# What Makes a Binder Fit Cysteine Dioxygenase Type I?

The target is a bacterial cysteine dioxygenase type I.

Target sequence: MTDITVRACAQAIVDAVERFGDDRNGLTAALRVPLGALARRDDLRDLGVPRQGNNVAFSSYLYFDGELSILLFEIPHDRAVPPHDHGVWEGFCVYRGKVRHSVYRRADDGTVDGFAELETVEESDMGPGDLSIVTPPADIHGFQALEEGSLGITVVNGVYKPERLYYQPEAKTYVVKTPNNPR

Starting binder: MKKEYDLFIIRKGNRAKINLTKKGSSVAKAKLFVPYELAEKIIEELSKYSYDELFDIAKKKYPGYYKDLEE

Modelled complex:
Amino acid sequence: MTDITVRACAQAIVDAVERFGDDRNGLTAALRVPLGALARRDDLRDLGVPRQGNNVAFSSYLYFDGELSILLFEIPHDRAVPPHDHGVWEGFCVYRGKVRHSVYRRADDGTVDGFAELETVEESDMGPGDLSIVTPPADIHGFQALEEGSLGITVVNGVYKPERLYYQPEAKTYVVKTPNNPR
Amino acid sequence: MKKEYDLFIIRKGNRAKINLTKKGSSVAKAKLFVPYELAEKIIEELSKYSYDELFDIAKKKYPGYYKDLEE
């Protein structure tokens, strides 16, 4: 079996997005195939172009064309990445290791500044090749590696917003942060 | 003679995104949207230019596109 190329994976993602659009179940099923194949490659860590990560020590572009990104990044083991949004939909796939991943949506009405309640939509321990789609109404996620050296593949179709909300669910609040890589 | 860059196509419906990359990379330095049926012909014409010529035109026309990638 021949390894999927990054460019073929990108084409399959574009096709899936065009075909399924807002059909989250269809999109997830369609994306699992190319991303699963990409995750089976053993060379991704050395393949991409390094970038400054947002709250992570290692990050690289496997693919980038100004609109679609396929990122590889090290998932922190020593701390949880708190629930946050990106302003765009995101596909989260585990490449190596094991990751506790949670997906949320807002449970409040958004009318009180600094206040937010979150509802957990999904929580799972993800291994290599597992995929979760983070998209409205469940466009908030958080995660933590359960093993050192865990690596994630993120698919983003759009440009990150310059500001993100980072939530503290126990306090029912959030803060606004500018990510390390705002472009 | 092998070129120091690639031009590759991502098809999006009836359109094609022609991406300019350094050889071996899938990180685009520039892109062009064209009708899909013209993409091969347009790539043939673009291939007559050097990487620096294509990149300088793209950088001048789309300066913000590559800022993060140049660092």

Every structure and every verdict on binding below is a computed prediction; no laboratory measurement of affinity stands behind any of them.

## 1. D68H/L69M

What happens when the binder's tail changes at two neighboring positions? In the starting design, the first incumbent, Asp68 forms a salt bridge with the target's Arg183, and Leu69 packs on the target's Tyr61 and Phe64. D68H replaces the acid with an imidazole; L69M swaps one flexible hydrophobic side chain for another.

Predicted binding is essentially unchanged, so the incumbent stays. His68 finds no lasting partner, while Met69 keeps Phe64 but loses Tyr61. The salt bridge to Arg183 probably contributes little, since losing it costs nothing visible here.

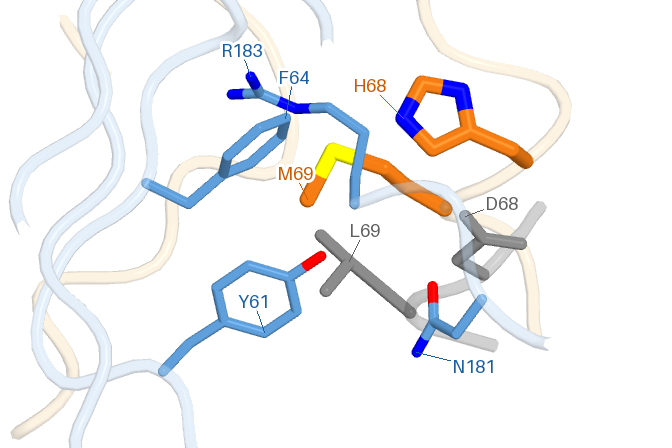
Close-up of D68H and L69M near target residues Tyr61, Phe64, Asn181 and Arg183, with old side chains gray, new ones orange and the target's residues blue. These views use one predicted model apiece and draw its polar contacts as dashes; some don't hold up in repeat predictions, and the text doesn't count them.

## 2. S26W/A28Y

Can the loop that runs along the target's strand carry two large aromatics? The binder's Ser26 touches the target's Val6 and Tyr63, hydrogen-bonds to Arg7, and pairs backbone to backbone with Phe64. Ala28 also pairs with Phe64's backbone and rests on Asp65. S26W and A28Y add bulk at both places.

The pair is expected to reduce affinity greatly, and the incumbent stands. Yet the new rings do make contacts: Trp26 reaches Val6, Arg7 and Tyr63, and Tyr28 reaches Tyr63, Phe64 and Asp65. Both backbone pairings survive. What disappears is elsewhere, including the packing of the binder's Asp6 on Arg7 and of Ile10 on Ala10. Bulk in this loop probably disturbs its surroundings.

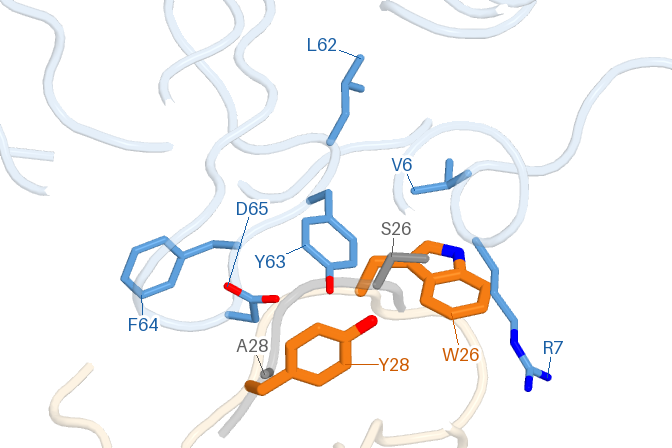
Close-up of S26W and A28Y beside target residues Val6, Arg7, Leu62, Tyr63, Phe64 and Asp65.

## 3. F8I/K12R

Does the first strand need an aromatic ring, and does it matter which positive charge it carries? The binder's Phe8 packs on the target's Arg7 and Tyr63. Lys12 packs on Val14 and forms a salt bridge with Glu67. F8I removes the ring; K12R keeps the charge.

Predicted binding is reduced, and the incumbent remains. Arg12 looks well placed, keeping the salt bridge and adding a hydrogen bond to the target's Asn157. Ile8, however, touches only Arg7, and the binder's Asp6 loses its salt bridge with that same arginine. The lost ring is a plausible cause, though the two mutations are not separated.

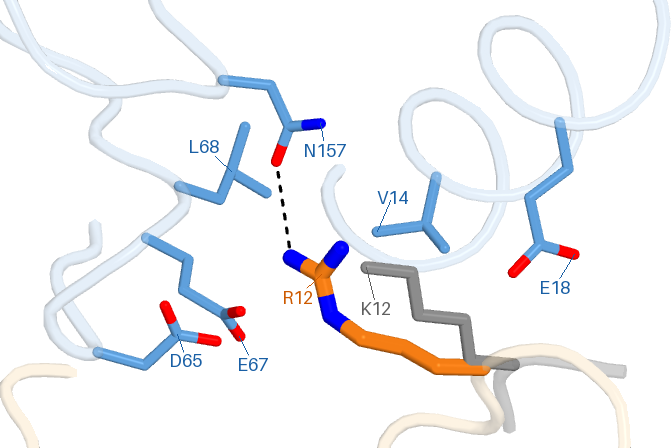
Close-up of K12R with target residues Val14, Glu18, Asp65, Glu67, Leu68 and Asn157.

## 4. I10T/Y65A

What if two contact residues are trimmed at once? The binder's Ile10 packs on the target's Ala10, Gln11 and Val14, a largely greasy patch of helix. Tyr65 packs on Asp65 and Gly66, and its side chain hydrogen-bonds to their backbone. I10T makes the first position smaller and more polar; Y65A removes the second side chain almost entirely.

This design is expected to reduce affinity, so nothing is carried forward. Thr10 trades its helix contacts for a hydrogen bond to the target's Tyr63, and Ala65 holds nothing steadily. Lost hydrophobic and aromatic surface is the likely reason, but the shares of the two mutations are unknown.

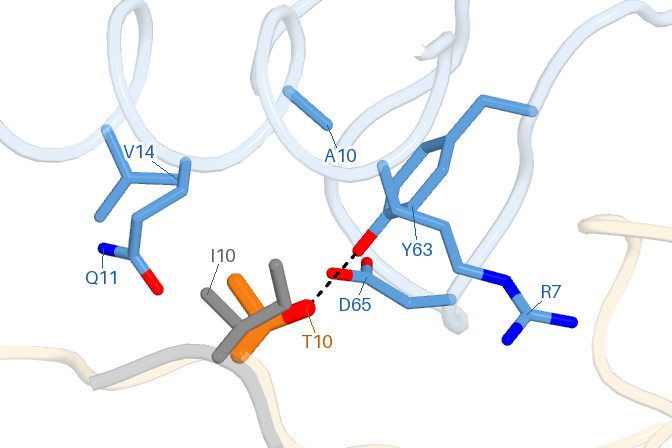
Close-up of I10T among target residues Arg7, Ala10, Gln11, Val14, Tyr63 and Asp65.

## 5. F8Q/D68W

Could a ring added at one end make up for a ring removed at the other? Phe8 still packs on the target's Arg7 and Tyr63, and Asp68 still bridges to Arg183. F8Q puts a polar chain in the first strand; D68W puts a large aromatic in the tail.

Predicted binding is about the same, and the incumbent keeps its place. Gln8 holds Arg7 but not Tyr63, while Trp68 packs on Phe64. The binder's Asp6 again lets go of Arg7. The new aromatic contact may offset the losses, but this design alone cannot show that.

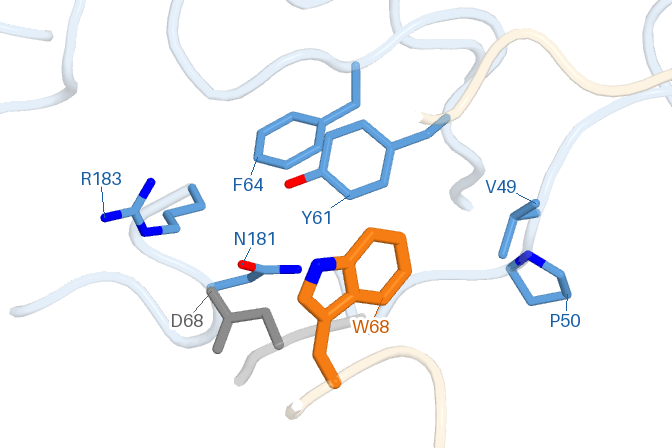
Close-up of D68W near target residues Val49, Pro50, Tyr61, Phe64, Asn181 and Arg183.

## 6. F8D/V27L

How does an acid fare at position 8, alongside a slightly larger residue in the loop? Phe8 has the contacts already described; the binder's Val27 packs on the target's Val49 and Tyr61. F8D brings in a negative charge, and V27L lengthens a hydrophobic side chain.

Affinity is expected to fall sharply, and the incumbent holds. The model does not settle on a reliable placement for this binder, so there are no new contacts to interpret. Replacing a hydrophobic ring with a small charged group is a reasonable suspect, but V27L cannot be cleared.

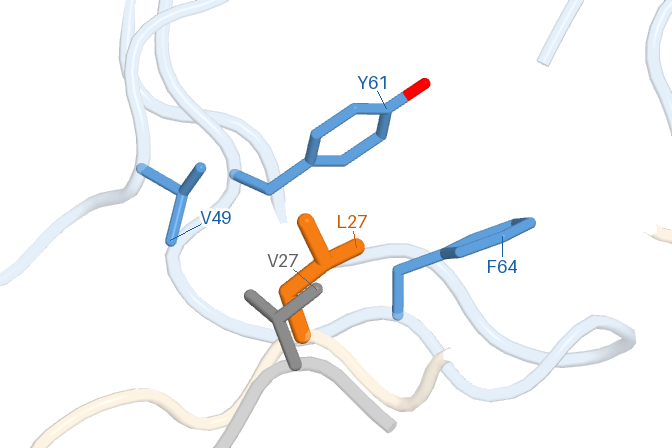
Close-up of V27L near target residues Val49, Tyr61 and Phe64.

## 7. N19E/F33L

What do mutations do where the incumbent has only light contact? The binder's Asn19 brushes the target's Tyr63 and Asp65, and Phe33 just reaches Glu67. N19E introduces an acid close to another acid; F33L gives up a ring.

Predicted binding is unchanged, near enough, and the incumbent continues. Glu19 packs on and hydrogen-bonds to Tyr63, but its negative charge sits near Asp65. Leu33 makes no lasting contact. A gain at Tyr63 may be balanced by that repulsion and by lost hydrogen bonds from the binder's Thr21 and Ser26 to Arg7.

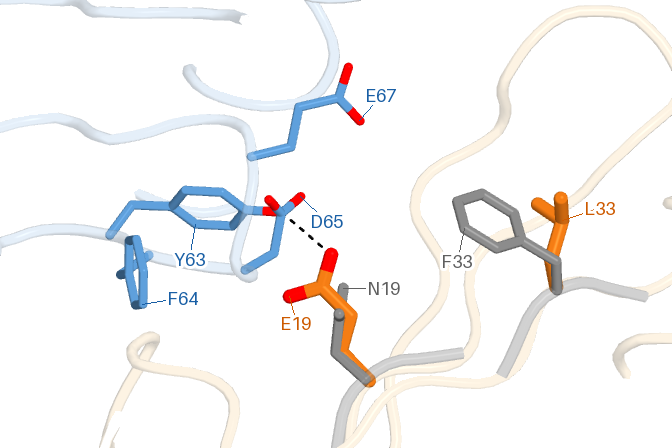
Close-up of N19E and F33L with target residues Tyr63, Phe64, Asp65 and Glu67.

## 8. N19W/D68N

If position 19 lies beside a tyrosine, would a tryptophan suit it? Asn19 makes only its light contacts, and Asp68 has its salt bridge with the target's Arg183. N19W adds a large aromatic; D68N removes a charge.

The answer is a large predicted loss of affinity, leaving the incumbent in place. Trp19 does pack on Tyr63 and Asp65, and Asn68 touches nothing steadily. Meanwhile Thr21 and Ser26 lose their hydrogen bonds to Arg7, and Ala28 leaves Asp65. The bulk of Trp19 may be displacing its neighbors, so more contact at one position need not mean a better interface.

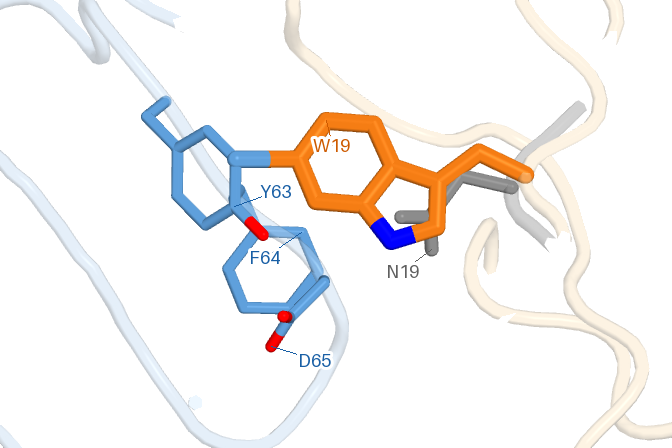
Close-up of N19W beside target residues Tyr63, Phe64 and Asp65.

## 9. F8G/S25I

What remains if position 8 has no side chain at all, while a loop residue becomes greasy? Phe8 packs on the target's Arg7 and Tyr63; the backbone of the binder's Ser25 hydrogen-bonds to Arg7. F8G deletes the ring, and S25I adds a branched hydrophobic side chain.

This design is expected to reduce affinity by a wide margin, and the incumbent survives. Again the predicted placement is too uncertain for its contacts to be read. Glycine offers no side chain to cover Arg7 and Tyr63, which probably hurts, though S25I may contribute too.

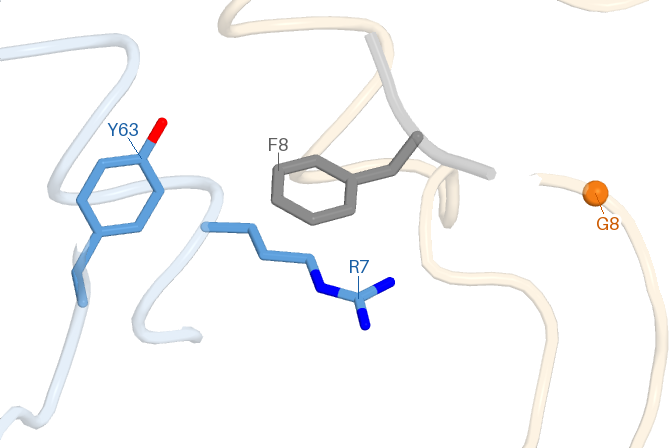
Close-up of F8G, with the variant laid onto the earlier design's pose, near target residues Arg7 and Tyr63.

## 10. I10Q/A28S

Can polar groups replace hydrophobic ones at positions 10 and 28? Ile10 packs on the target's Ala10, Gln11 and Val14. Ala28 packs on Asp65 and pairs with Phe64's backbone. I10Q is the larger chemical change; A28S adds just a hydroxyl.

Predicted binding is reduced, so the incumbent is kept. Gln10 retains Val14 and gains hydrogen bonds to Tyr63 and Asp65, but leaves Ala10 and Gln11. Ser28 preserves both of the old contacts. The binder's Lys12 also loses its salt bridge with Glu67. A polar chain probably suits the helix patch less well than isoleucine does.

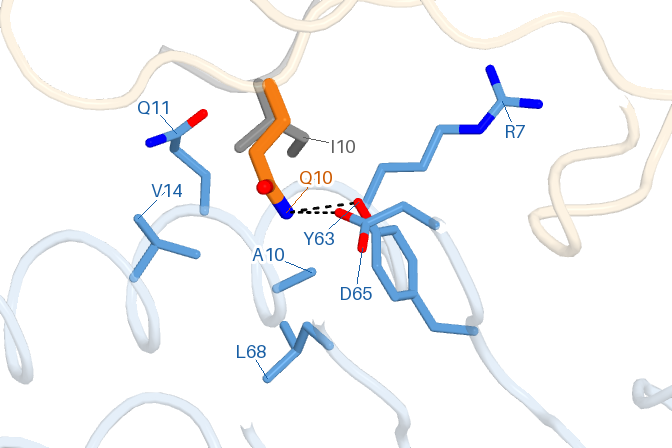
Close-up of I10Q with target residues Arg7, Ala10, Gln11, Val14, Tyr63, Asp65 and Leu68.

## 11. F8N/F33Y

Does a short polar residue work at position 8 if position 33 gains a hydroxyl? Phe8 covers the target's Arg7 and Tyr63, while Phe33 only skims Glu67. F8N removes a ring; F33Y keeps one and makes it more polar.

The combination is expected to reduce affinity, and the incumbent stays. Tyr33 does its part, packing on and hydrogen-bonding to Glu67. Asn8 keeps Arg7 but loses Tyr63, and the binder's Asp6 drops its salt bridge with Arg7. The missing aromatic surface likely outweighs the gain at Glu67.

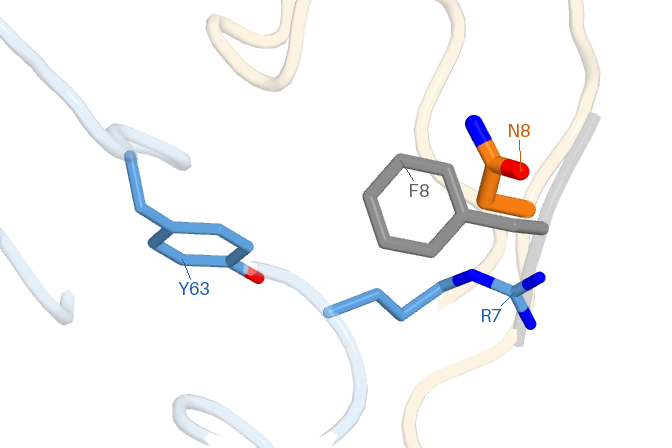
Close-up of F8N near target residues Arg7 and Tyr63.

## 12. F8L/I10V

Suppose both positions stay hydrophobic but change shape: is that enough? Phe8 packs on the target's Arg7 and Tyr63, and Ile10 on Ala10, Gln11 and Val14. F8L drops the ring, and I10V shortens the side chain.

Predicted binding is reduced once more, and the incumbent remains. Val10 holds Gln11 and Val14 and adds Tyr63, but Leu8 has no steady contact. The binder's Asp6 also loses Arg7. Hydrophobicity alone seems not to replace the ring, although I10V may share the blame.

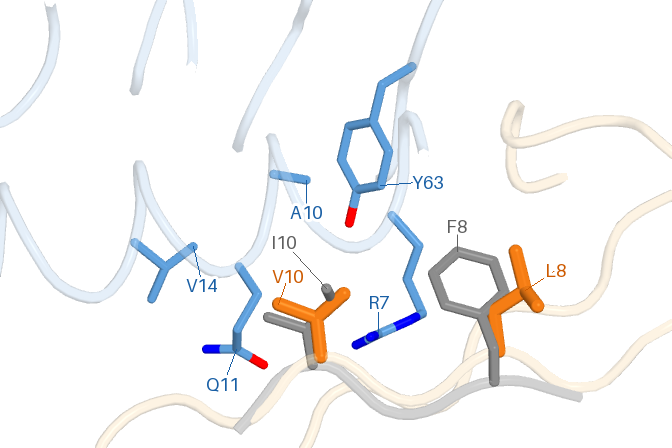
Close-up of F8L and I10V among target residues Arg7, Ala10, Gln11, Val14 and Tyr63.

## 13. S25T/L69I

What can two conservative mutations do? The backbone of the binder's Ser25 hydrogen-bonds to the target's Arg7, and Leu69 packs on Tyr61 and Phe64. S25T adds a methyl group; L69I moves the branch point of a side chain of the same size.

Predicted binding is improved, and this design becomes the incumbent, carrying both mutations forward. Thr25 keeps the backbone bond and now packs on Val49. Ile69 gives up Tyr61 but packs on Phe64, Asp65 and Gly66. The added hydrophobic contact is a likely reason, with credit shared between the two.

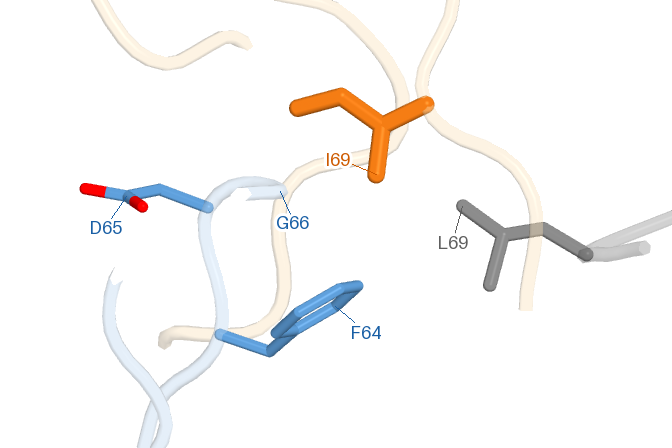
Close-up of L69I, with the old binder laid onto the new pose, near target residues Phe64, Asp65 and Gly66.

## 14. N19R/A28H

Would basic side chains suit a region with acidic neighbors? In the new incumbent, Asn19 hydrogen-bonds to the target's Tyr63, while Ala28 packs on Asp65 and pairs with Phe64's backbone. N19R adds a long positive chain, and A28H a bulky ring.

Affinity is expected to drop severely, and the incumbent is untouched. No trustworthy placement emerges, so the contacts cannot explain the result. The charge looks reasonable next to Asp65; the added size at two close-fitting positions is one possible problem.

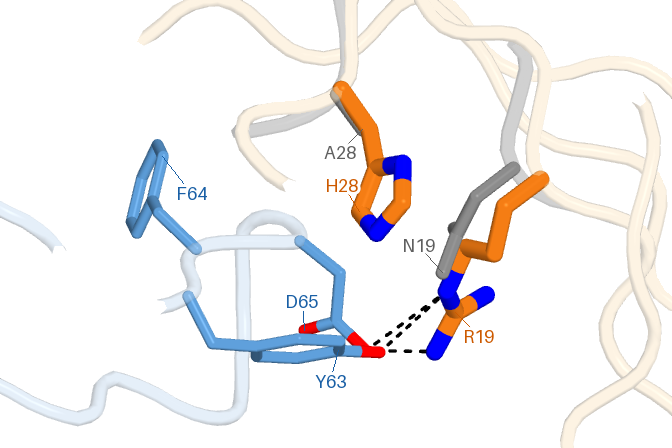
Close-up of N19R and A28H near target residues Tyr63, Phe64 and Asp65.

## 15. F8Y/S26P

If the ring at position 8 is kept, is a proline tolerated at 26? Phe8 packs on the target's Arg7 and Tyr63. Ser26 hydrogen-bonds to Arg7, packs on Tyr63 and pairs with Phe64's backbone. F8Y adds a hydroxyl; S26P removes one and stiffens the loop.

Predicted binding is reduced, and the incumbent carries on. Tyr8 keeps both of phenylalanine's contacts. Pro26 keeps the backbone pairing and packs on Val49 and Leu62, but the hydrogen bond to Arg7 is gone, as is the one from Thr25's backbone. Those losses around Arg7 are the likelier cause, though F8Y is not excluded.

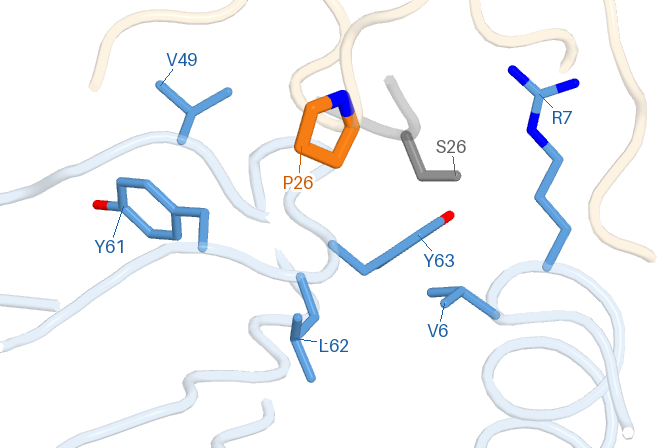
Close-up of S26P with target residues Val6, Arg7, Val49, Tyr61, Leu62 and Tyr63.

## 16. A28S/D68Q

A28S returns, now with a different partner: what does it do here? Ala28 packs on the target's Asp65 and pairs with Phe64's backbone. Asp68 no longer has a steady contact in this incumbent. D68Q removes its charge.

The pair is expected to enhance affinity, so both mutations are carried into a new incumbent. Ser28 keeps the backbone pairing but not the packing on Asp65, and Gln68 touches nothing steadily. The binder's Lys12 gains packing on Glu18, while Gly13 and Asn19 each lose a hydrogen bond. These contacts do not clearly explain the improvement.

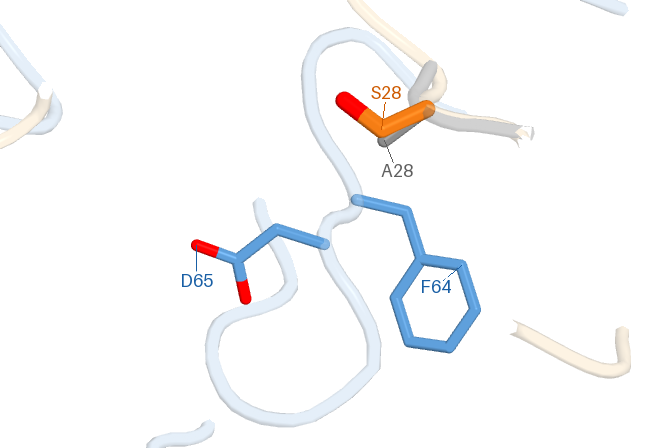
Close-up of A28S near target residues Phe64 and Asp65.

## 17. K17L/E70M

Can the interface give up a charged contact for greasier ones? The binder's Lys17 packs on the target's Asp65 and forms salt bridges with Asp65 and Glu67. Glu70 sits at the edge of Phe64 and Arg183. K17L and E70M replace both charges with hydrophobic chains.

Predicted binding is unchanged to any meaningful degree, and the incumbent stays. Leu17 still packs on Asp65 without the salt bridges, while Met70 packs on Phe64. The new hydrophobic contact may compensate for the lost charge pairing, but the two effects are not isolated.

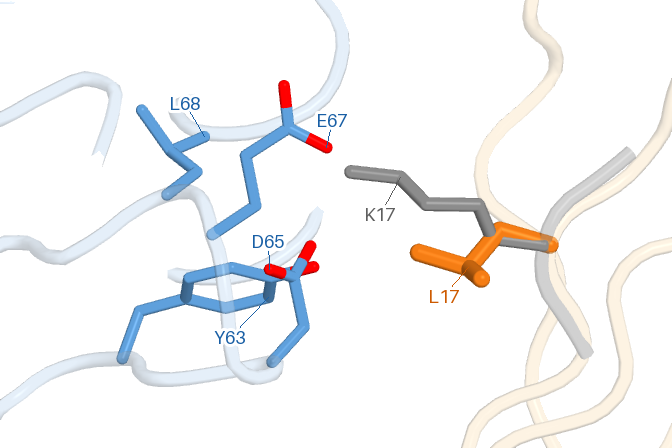
Close-up of K17L with target residues Tyr63, Asp65, Glu67 and Leu68.

The overall best is therefore the design carrying S25T, L69I, A28S and D68Q, with predicted binding far better than the start.

Final binder: MKKEYDLFIIRKGNRAKINLTKKGTSVSKAKLFVPYELAEKIIEELSKYSYDELFDIAKKKYPGYYKQIEE

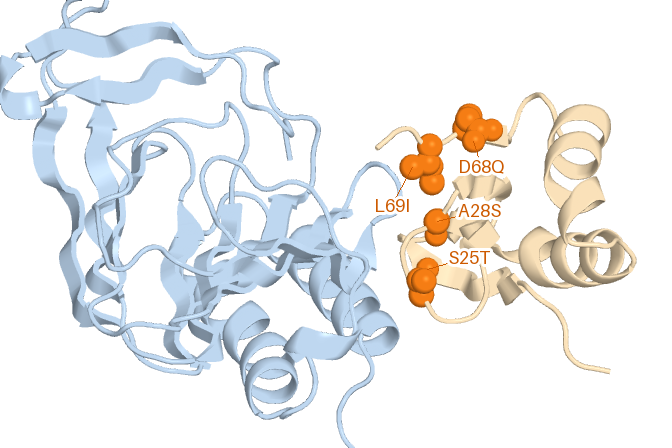
The whole final complex, with the target pale blue, the binder pale orange, and the side chains that differ from the start as orange spheres.

## What this target wants from a binder

The predictions favor an aromatic residue at binder position 8, against the target's Arg7 and Tyr63. Aspartate and glycine appear in the most heavily penalized designs there; isoleucine, asparagine and leucine also accompany losses. Glutamine breaks even beside D68W, and tyrosine keeps the contacts but is untested alone.

Position 10 favors isoleucine against the helix patch of Ala10, Gln11 and Val14. Threonine, glutamine and valine all appear in weaker designs, each with a second mutation.

From 25 to 28, the loop favors small residues that preserve its bonds to Arg7 and its backbone pairing with Phe64. Threonine at 25 and serine at 28 belong to the best design, while large aromatics at 26 and 28 are best avoided. Serine at 28 is no guarantee, since it also appears in a weaker design beside I10Q. At 19, tryptophan and arginine accompany large losses; glutamate is tolerated.

At 69, isoleucine is favored for packing on Phe64, Asp65 and Gly66. Position 68 seems permissive, with its charge dispensable. Positive residues at 12 and 17 suit the acidic Glu67 and Asp65, but K17L suggests that the charge at 17 is not essential when E70M comes with it. Above all, the predictions favor protecting the existing network over adding bulk for extra contact.